The target is a copper-binding protein, or possibly one domain of it: MKTYLKPLLAALALTATPTLPALAHHSYSMFDMNKMIELKATVTRFKWQNPHAFIEADVAIPNGTEHWAIEMTSPNNLIQSGWKRTSLKPGDKVTLYVHPLRSGARGGSYAGVRFADGSTLGEVK

The starting binder is a nanobody of 114 residues: QVQLVESGGGLVQAGGSLRLSCAASGSTSSIYYMGWYRQAPGKQRELVAAIFGEAAPSYADSVKGRFTLSRDNAKNTVYLQMNSLKPEDTAVYYCNVGNGRDYWGQGTQVTVSS

Modelled complex:
């Protein structure tokens, strides 16, 4: 006579549910540093400010212009790169070389400039 | 660190309007990129509207003339006014801000019924 008695008295107090790992947080530069675009532009404002200077400009397009903002580094870093507060003024015609926003919004990170007299700062083509 | 609070989503009939808000808090100095993205089921996340610095807002072609982006810099808040809504606008809408790092909100559902 074979008697199988298995008392299941194990109250399994499962106090923790397994959690799936959270998806990796997307942490990346908003600028596409692998691209550089050329912008034919007329400066509307040169903002010499911390923590970032900005070039605001009207960029030529087939049916007129569109306004862009170009982020630069700090004024102290720019001085070490040959920039001055007076390097640009409203109305200056320049060619800007920028790393564009990945989103395609009207902006980018400064890489280089060609001034109207042909002189340059930074990376130019 | 930046935290984002999205609001204003919901269910609306085609042709209706909604206003989305995204308020940024925390280390909000140097936030100069703010935008809205959307993702429908089975589709890639796509840009809806964005603003960078003092540049004019950019819009996806599918929403131009119907959606208006605005911002309140004093409150670190961006708004998306969505008019003339279509069933194709149904998606989860995400706020995205940048200051050298990308920050994303949790998303708010917009559902447009026909």
């Amino acid at each position: 006579m074979k008697t199988y008695l298995k008392p299941l008295l194990a109250a399994l107090a499962l106090t923790a549910t397994p959690t799936l790992p959270a998806l990796a947080h997307h942490s990346y530069s908003m600028f596409d540093m692998n691209k550089m675009i050329e912008l034919k532009a007329t400066v509307t404002r040169f903002k010499w400010q911390n923590p970032h200077a900005f070039i605001e400009a009207d960029v030529a397009i087939p049916n007129g212009t569109e306004h862009w903002a170009i982020e630069m580094t700090s004024p102290n870093n720019l001085i070490q790169s040959g920039w001055k507060r007076t390097s640009l003024k409203p109305g200056d015609k320049v060619t800007l070389y920028v790393h564009p926003l990945r989103s395609g919004a009207r902006g980018g990170s400064y890489a280089g400039v060609r001034f109207a007299d042909g002189s340059t700062l930074g990376e130019v083509k | 660190q930046v935290q984002l609070v999205e609001s204003g989503g919901g269910l609306v009939q085609a042709g209706g309007s909604l206003r989305l808000s995204c308020a940024a808090s925390g280390s909000t100095s140097s936030i100069y990129y703010m935008g809205w993205y959307r993702q429908a089921p089975g589709k890639q996340r796509e840009l809806v509207a964005a603003i960078f610095g003092e540049a004019a807002p950019s819009y996806a072609d599918s929403v131009k003339g119907r959606f208006t982006l605005s911002r309140d810099n004093a409150k670190n808040t961006v708004y998306l006014q969505m008019n003339s809504l279509k069933p194709e606008d149904t998606a989860v809408y995400y706020c995205n801000v940048g200051n050298g790092r990308d920050y994303w909100g949790q998303g708010t559902q917009v559902t447009v019924s026909s």

The site on the target combines strands, bearing Phe54, Glu56, Glu71 and the stretch from Thr65 to Ala69, with loops that supply Met30, Phe31, Leu101 and Ser103 to Arg106. Numbering runs sequentially along each chain and follows no antibody scheme.

Every structure and outcome here comes from computation, and none from laboratory measurement. Each trial mutates the template, meaning the best binder so far. At the outset that is the starting nanobody, which has no reliable predicted placement on the target.

## Trial 1: Position 54

Does Glu54 to Tyr, in the binder's second recognition loop, CDR2, improve the fit to the target? No, predicted binding is about the same. Trading a negative charge for an aromatic ring leaves the placement uncertain, and the mutation is set aside.

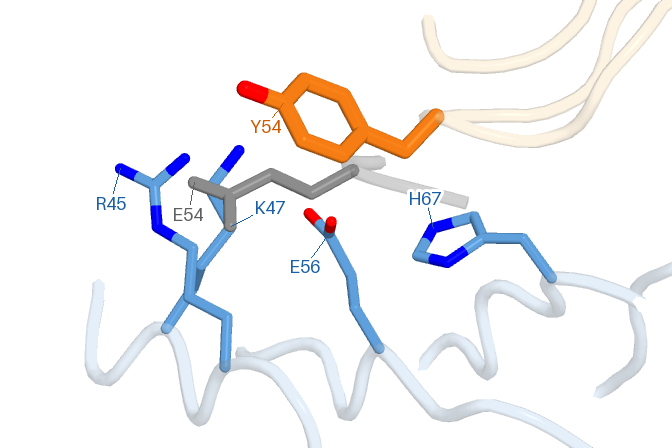
Glu54 to Tyr, with the old side chain in gray, the new in orange, and target Arg45, Lys47, Glu56 and His67 in blue. Here and below, any dashes link polar atoms that lie close in one sampled model; the text goes by what most predictions agree on, which may be fewer bonds.

## Trial 2: Position 102

Would Asp102 to Glu, in CDR3, make the binder better? Probably not; it looks unchanged. The side chain grows by one carbon and keeps its charge, and the binder still has no settled position.

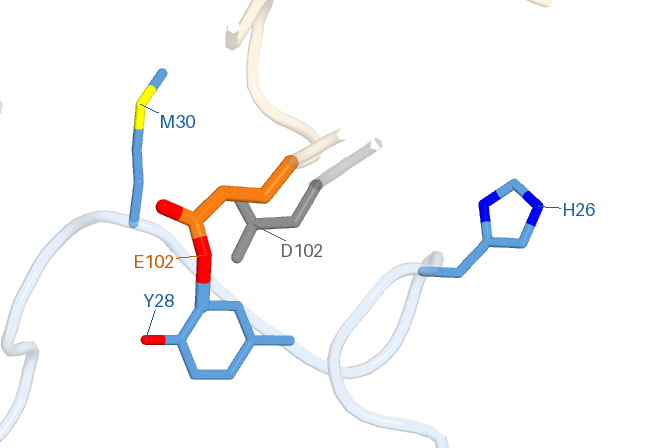
Asp102 to Glu, with target His26, Tyr28 and Met30.

## Trial 3: Position 32

Is the binder likely to gain or lose affinity with Tyr32 to Asn, in CDR1? Likely neither; predicted affinity holds. Asn32 forms a hydrogen bond to target Glu71, but this brings no evident net benefit, so the template keeps its tyrosine.

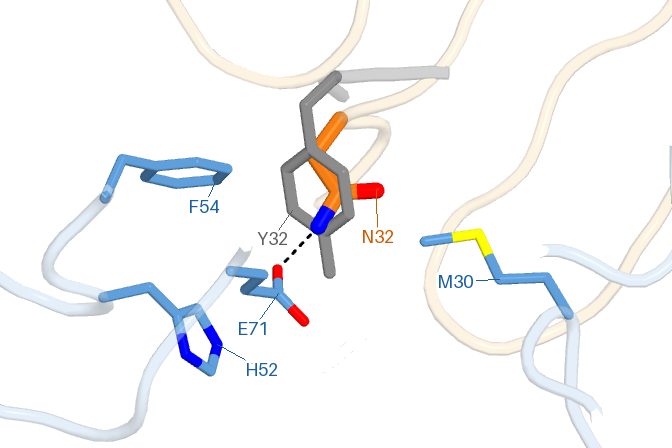
Tyr32 to Asn, with target Met30, His52, Phe54 and Glu71.

## Trial 4: Positions 30, 32 and 33

Are Ser30 to Ile, Tyr32 to Leu and Tyr33 to Val together likely to strengthen binding? No, they are predicted to weaken it. Three hydroxyl-bearing CDR1 side chains become pure hydrocarbon, but there are no dependable contacts to interpret, and no single mutation can take the blame.

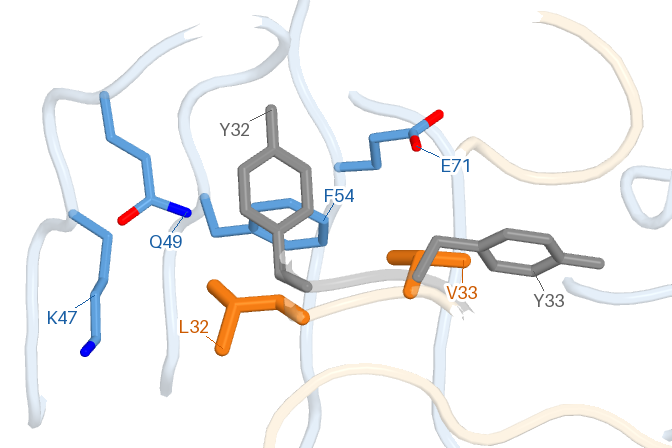
Tyr32 to Leu and Tyr33 to Val, with the old binder laid onto the new pose beside target Lys47, Gln49, Phe54 and Glu71.

## Trial 5: Position 55

Is Ala55 to Tyr, in CDR2, bad news for binding? Yes, the prediction is worse. A large ring may be hard to accommodate in place of a methyl group, though neither version is placed firmly enough to show this.

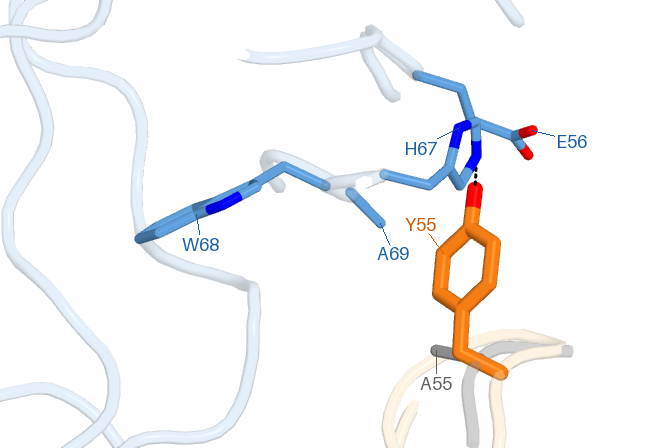
Ala55 to Tyr, with the old binder laid onto the new pose beside target Glu56, His67, Trp68 and Ala69.

## Trial 6: Position 52

Does Phe52 to Gln, also in CDR2, improve complementarity with the target? No, modelled binding worsens. The placement remains unresolved, but a loss on exchanging a ring for a polar amide suggests that hydrophobic surface is useful here.

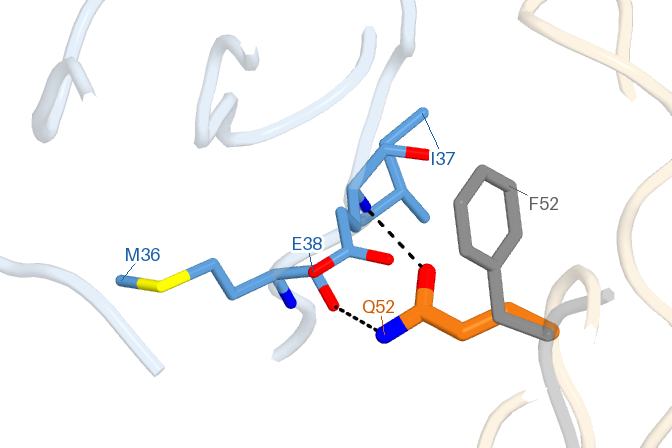
Phe52 to Gln, with the old binder laid onto the new pose beside target Met36, Ile37 and Glu38.

## Trial 7: Position 58

Would Ser58 to Lys, further along CDR2, make the binder better? Probably, yes: predicted binding improves, and this variant becomes the template.

The nanobody now takes a definite position, with Lys58 lying against target Gly104 and Ala105. Neither partner is charged, so the likely benefit is reach: lysine's long hydrocarbon stem can cover a stretch of loop that serine is too short to meet.

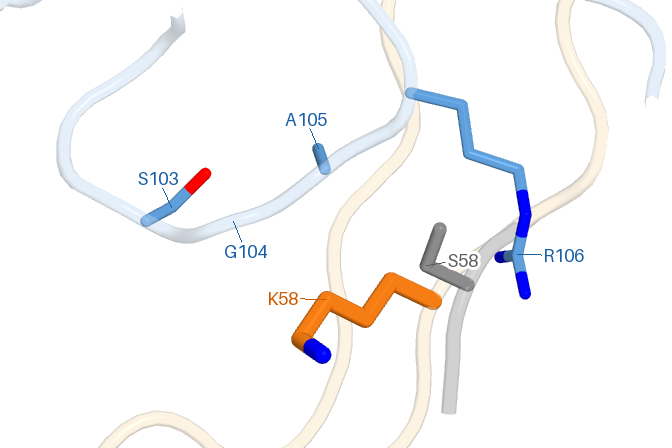
Ser58 to Lys, with target Ser103, Gly104, Ala105 and Arg106.

## Trial 8: Position 52

In this template, binder Phe52 nestles among target Phe31, Ala69, Leu101 and Gly107. Is Phe52 to Leu likely to gain or lose affinity? It is predicted to lose a great deal, and the binder no longer settles in one place. Leucine is hydrophobic too, so the patch probably needs the size or flat face of the ring.

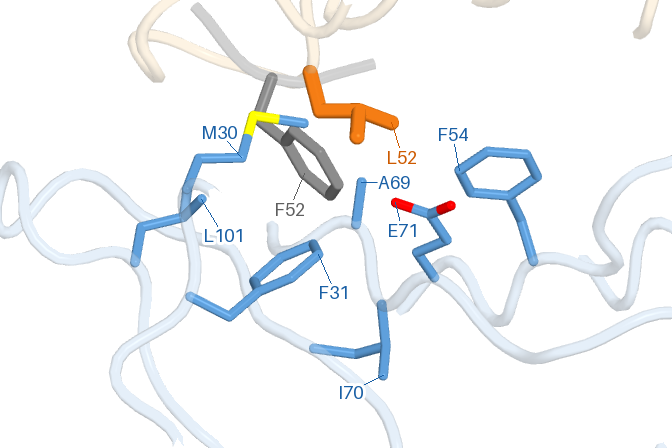
Phe52 to Leu, with target Met30, Phe31, Phe54, Ala69 and Leu101.

## Trial 9: Positions 52, 55 and 98

Binder Phe52 occupies that same patch, Ala55 rests on target Trp68 and Arg106, and Gly98 in CDR3 grazes target Met30. Are Phe52 to Leu, Ala55 to Pro and Gly98 to Ala likely to strengthen binding? No, they are predicted to weaken it sharply, leaving the placement uncertain. Leu52 does comparable harm alone, so we learn little about the other two, except that they fail to rescue it.

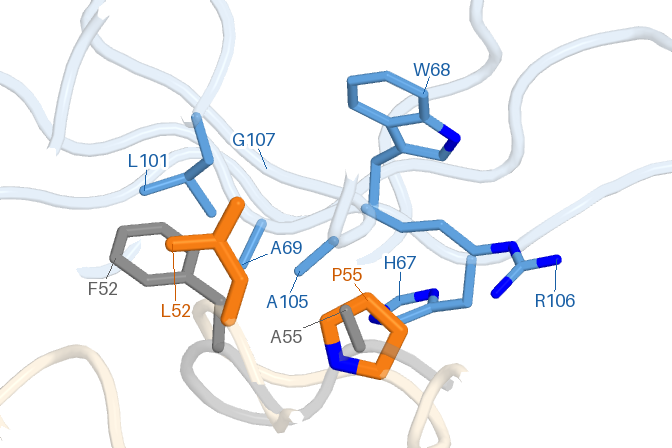
Phe52 to Leu and Ala55 to Pro, overlaid on the earlier pose with target Trp68, Ala69, Leu101 and Arg106.

## Trial 10: Position 102

Binder Asp102 only brushes target Tyr28, Ser29 and Met30. Is Asp102 to Asn bad news for binding? Yes, computed binding worsens, and the pose becomes unreliable. The mutation keeps the shape while removing the charge, which might matter to the conformation of CDR3, but such faint contacts do not explain the loss.

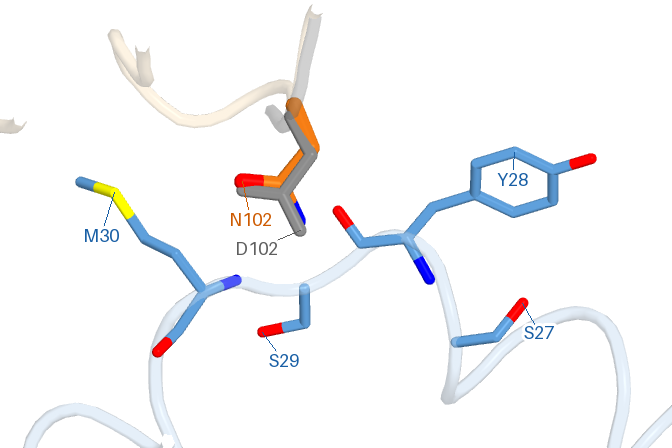
Asp102 to Asn, overlaid on the earlier pose with target Ser27, Tyr28, Ser29 and Met30.

## Trial 11: Position 30

Ser30, in the binder's CDR1, sits against target Pro51. Does Ser30 to Ile improve the fit? No, predicted binding is far worse, with no clear docking position. A bulky, branched side chain may crowd a spot that suits a small polar one, which would also fit the loss in trial 4.

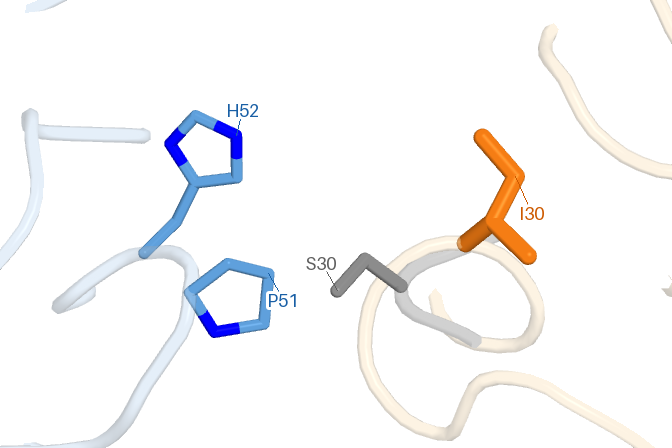
Ser30 to Ile, with target Pro51 and His52.

## Trial 12: Positions 55, 57 and 58

In CDR2, Ala55 meets target Trp68 and Arg106, Pro57 makes a backbone hydrogen bond to that arginine, and Lys58 covers target Gly104 and Ala105. Would Ala55 to Val, Pro57 to Tyr and Lys58 to Arg make the binder better? Probably not; it looks far worse in the prediction and loses its defined pose. Added bulk or the loss of proline's rigidity could disturb the loop, but the three effects cannot be separated.

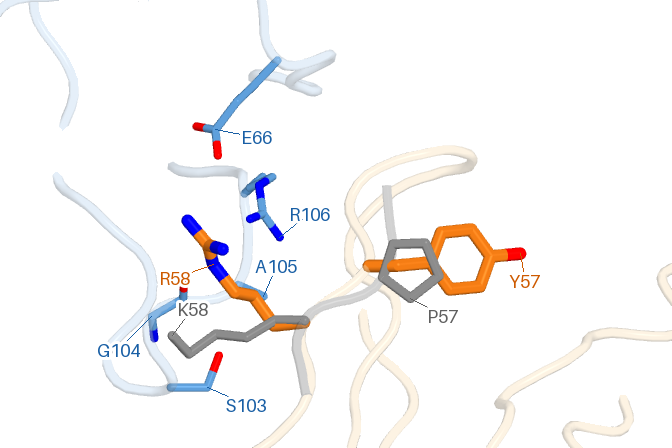
Lys58 to Arg and Pro57 to Tyr, overlaid on the earlier pose with target Glu66, Gly104, Ala105 and Arg106.

## Trial 13: Position 52

Binder Phe52 still lies on target Phe31, Ala69, Leu101 and Gly107. Should we expect Phe52 to Ile to gain or lose affinity? The expected loss is large, and the binder cannot be placed with confidence. Glutamine, leucine and isoleucine all fall short here, which points to a need for the aromatic ring itself.

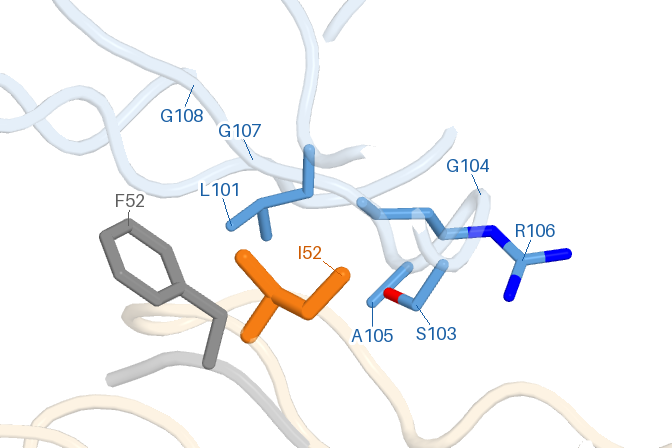
Phe52 to Ile, overlaid on the earlier pose with target Leu101 and Ser103 through Gly108.

## Trial 14: Position 56

Ala56, in CDR2, makes only glancing contact with target His67 and Arg106. Is Ala56 to Trp likely to strengthen binding? Yes, the predicted gain is large, and Trp56 joins Lys58 in the template.

The tryptophan lies against target Glu66 and His67, and its backbone hydrogen-bonds to the backbone of His67. Binder Phe52 also gains contact with target Glu71, while binder Glu54 loses its salt bridges to target Arg45 and Lys47. Fastening CDR2 along the strand seems to be worth more than those charge pairs, which often contribute little when exposed to water.

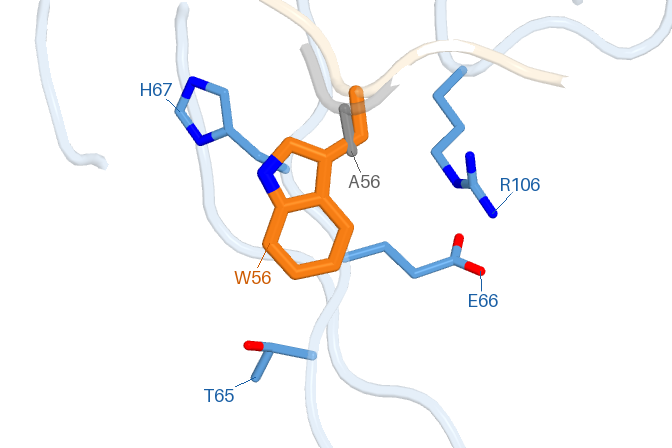
Ala56 to Trp, with target Thr65, Glu66, His67 and Arg106.

## Trial 15: Positions 32, 98 and 101

Binder Tyr32 leans on target Phe54, while in CDR3 Gly98 skims target Met30 and Arg101 just reaches target Tyr28. Are Tyr32 to Thr, Gly98 to Val and Arg101 to Phe bad news for binding? No, the prediction brings good news, and all three enter the template.

The binder shifts its position. Its Thr32 lightly touches target Met30, Phe54 and Glu71, its Val98 presses on that methionine, and its Phe101 finds no consistent partner. Valine against methionine is a plausible hydrophobic gain, but no variant isolates it, so the credit belongs to the set.

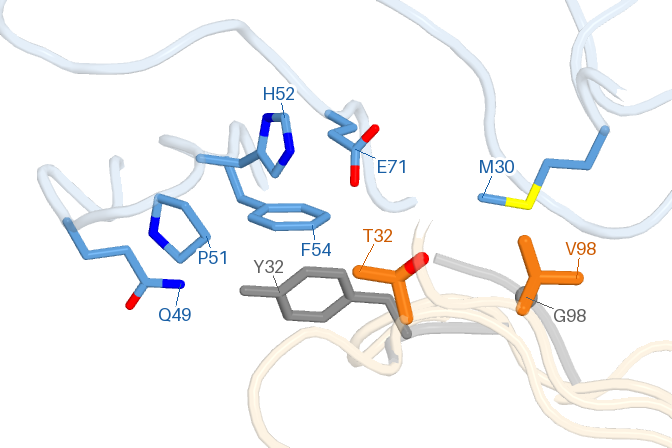
Tyr32 to Thr and Gly98 to Val, with target Met30, Pro51, His52, Phe54 and Glu71.

## Trial 16: Position 33

Tyr33, in CDR1, fits against target Met30, Leu101 and Ser103 and hydrogen-bonds to the serine. Does Tyr33 to Asn improve complementarity? No, modelled binding worsens greatly, and the placement becomes doubtful. Asparagine can form hydrogen bonds, but it is probably too short and polar to replace the ring against methionine and leucine.

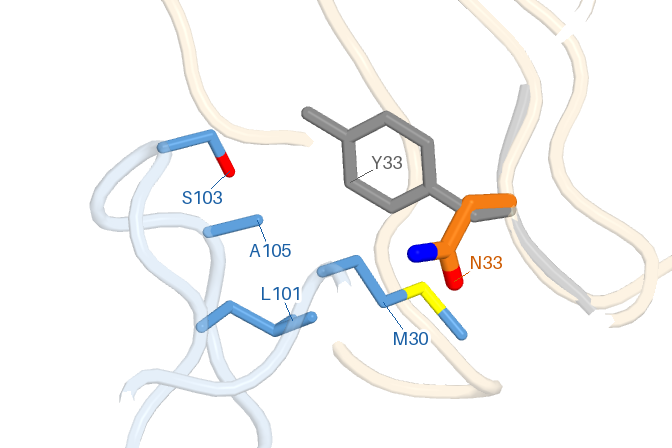
Tyr33 to Asn, overlaid on the earlier pose with target Met30, Leu101, Ser103 and Ala105.

## Trial 17: Position 33

Starting from those same tyrosine contacts, would Tyr33 to Lys make the binder better? Probably not; predicted binding is far worse, again without a trustworthy pose. Lysine has length, but it would bring a charge to a largely hydrophobic spot. Both replacements suggest that the site prefers tyrosine's combination of a ring and a polar tip.

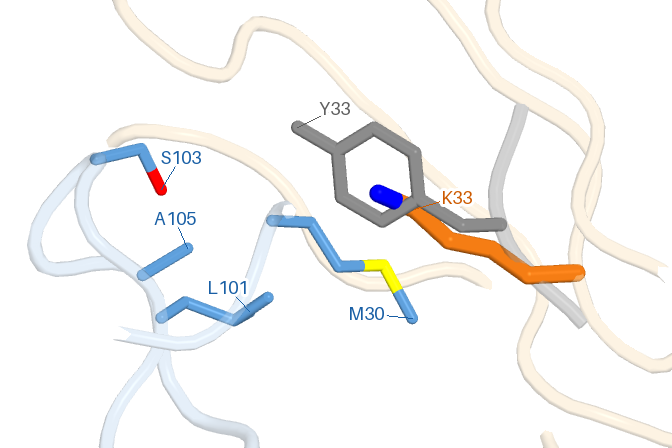
Tyr33 to Lys, with target Met30, Leu101, Ser103 and Ala105.

## Trial 18: Position 32

Binder Thr32 is in light contact with target Met30, Phe54 and Glu71. Is Thr32 to Ile likely to gain or lose affinity? It is predicted to lose affinity, so threonine stays.

Ile32 does settle against target Phe54, but the binder moves. Its Phe52 loses target Glu71, its Ala55 loses target Ala69, and its Glu54 no longer packs against target Glu56, although their negative charges now lie close. One closer contact seems to come at the expense of the fit of CDR2.

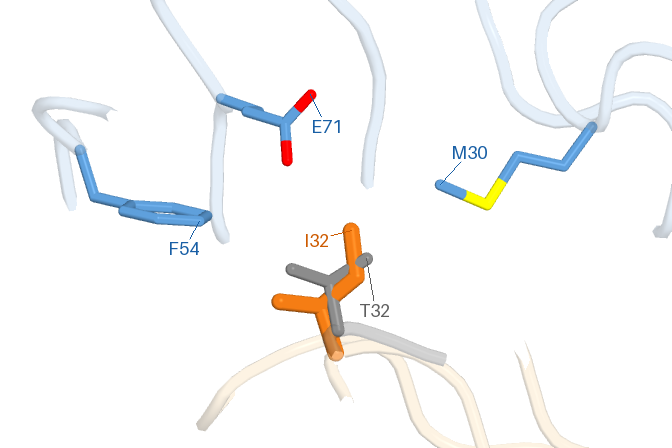
Thr32 to Ile, with target Met30, Phe54 and Glu71.

## Trial 19: Position 56

Binder Trp56 covers target Glu66 and His67 and shares a backbone hydrogen bond with the histidine. Is Trp56 to Ala likely to strengthen binding? No, it is predicted to weaken it greatly. The backbone bond survives, but the packing disappears and the binder shifts, suggesting that much of tryptophan's value lies in its broad side chain.

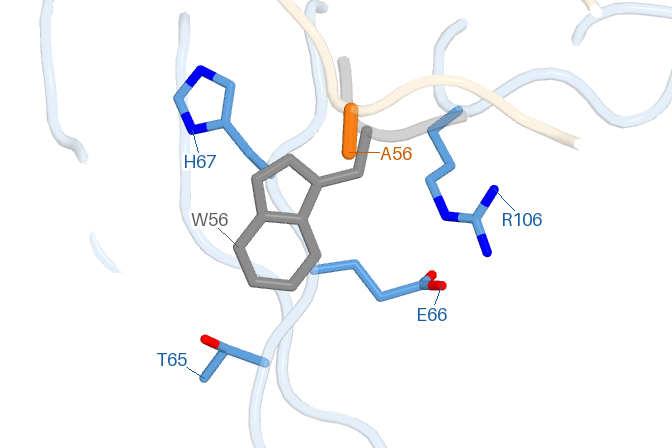
Trp56 to Ala, with target Thr65, Glu66, His67 and Arg106.

## What the target wants

The best design is the template from trial 15, carrying Tyr32 to Thr, Ala56 to Trp, Ser58 to Lys, Gly98 to Val and Arg101 to Phe. Its interface is modelled with confidence, and it is predicted to bind far better than the starting nanobody.

Its sequence is: QVQLVESGGGLVQAGGSLRLSCAASGSTSSITYMGWYRQAPGKQRELVAAIFGEAWPKYADSVKGRFTLSRDNAKNTVYLQMNSLKPEDTAVYYCNVVNGFDYWGQGTQVTVSS

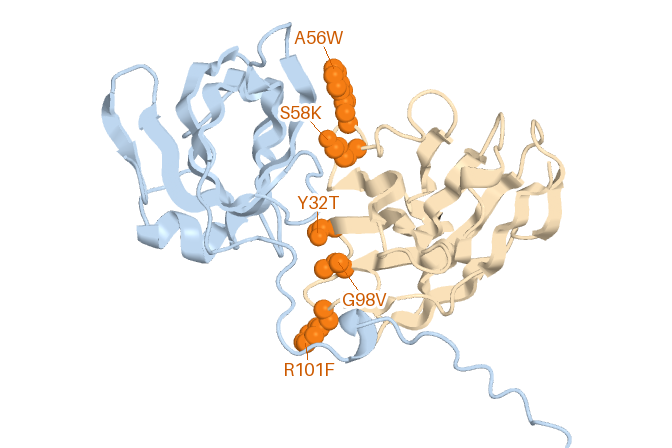
The final complex, with the target in pale blue, the binder in pale orange, and side chains that differ from the start as orange spheres.

The predictions favor a binder with three aromatic anchors. Phe52 sits among target Met30, Phe31, Phe54, Ala69, Glu71, Leu101 and Gly107. Tyr33 spans target Met30 and Leu101 and hydrogen-bonds to target Ser103. Trp56 lies along the target strand at Glu66 and His67. Every non-aromatic replacement tried for these anchors lowers predicted binding.

Around them, the predictions favor a long lysine at binder position 58, against target Gly104 and Ala105. They also favor keeping the binder's small Ser30 and Ala55 and its acidic Asp102. Support for Pro57, and for Thr32, Val98 and Phe101 as a set, rests mainly on combined mutations. The binder's framework adds untested contacts, from Leu47 to target Ser103 and from Trp104 to target Ala22.

The changes to avoid, on these predictions, are removing an anchor ring, putting a bulky residue at binder position 30 or 55, and trading Thr32 for isoleucine. Extra hydrophobic surface appears to help only where the target has room for it and the anchors stay seated.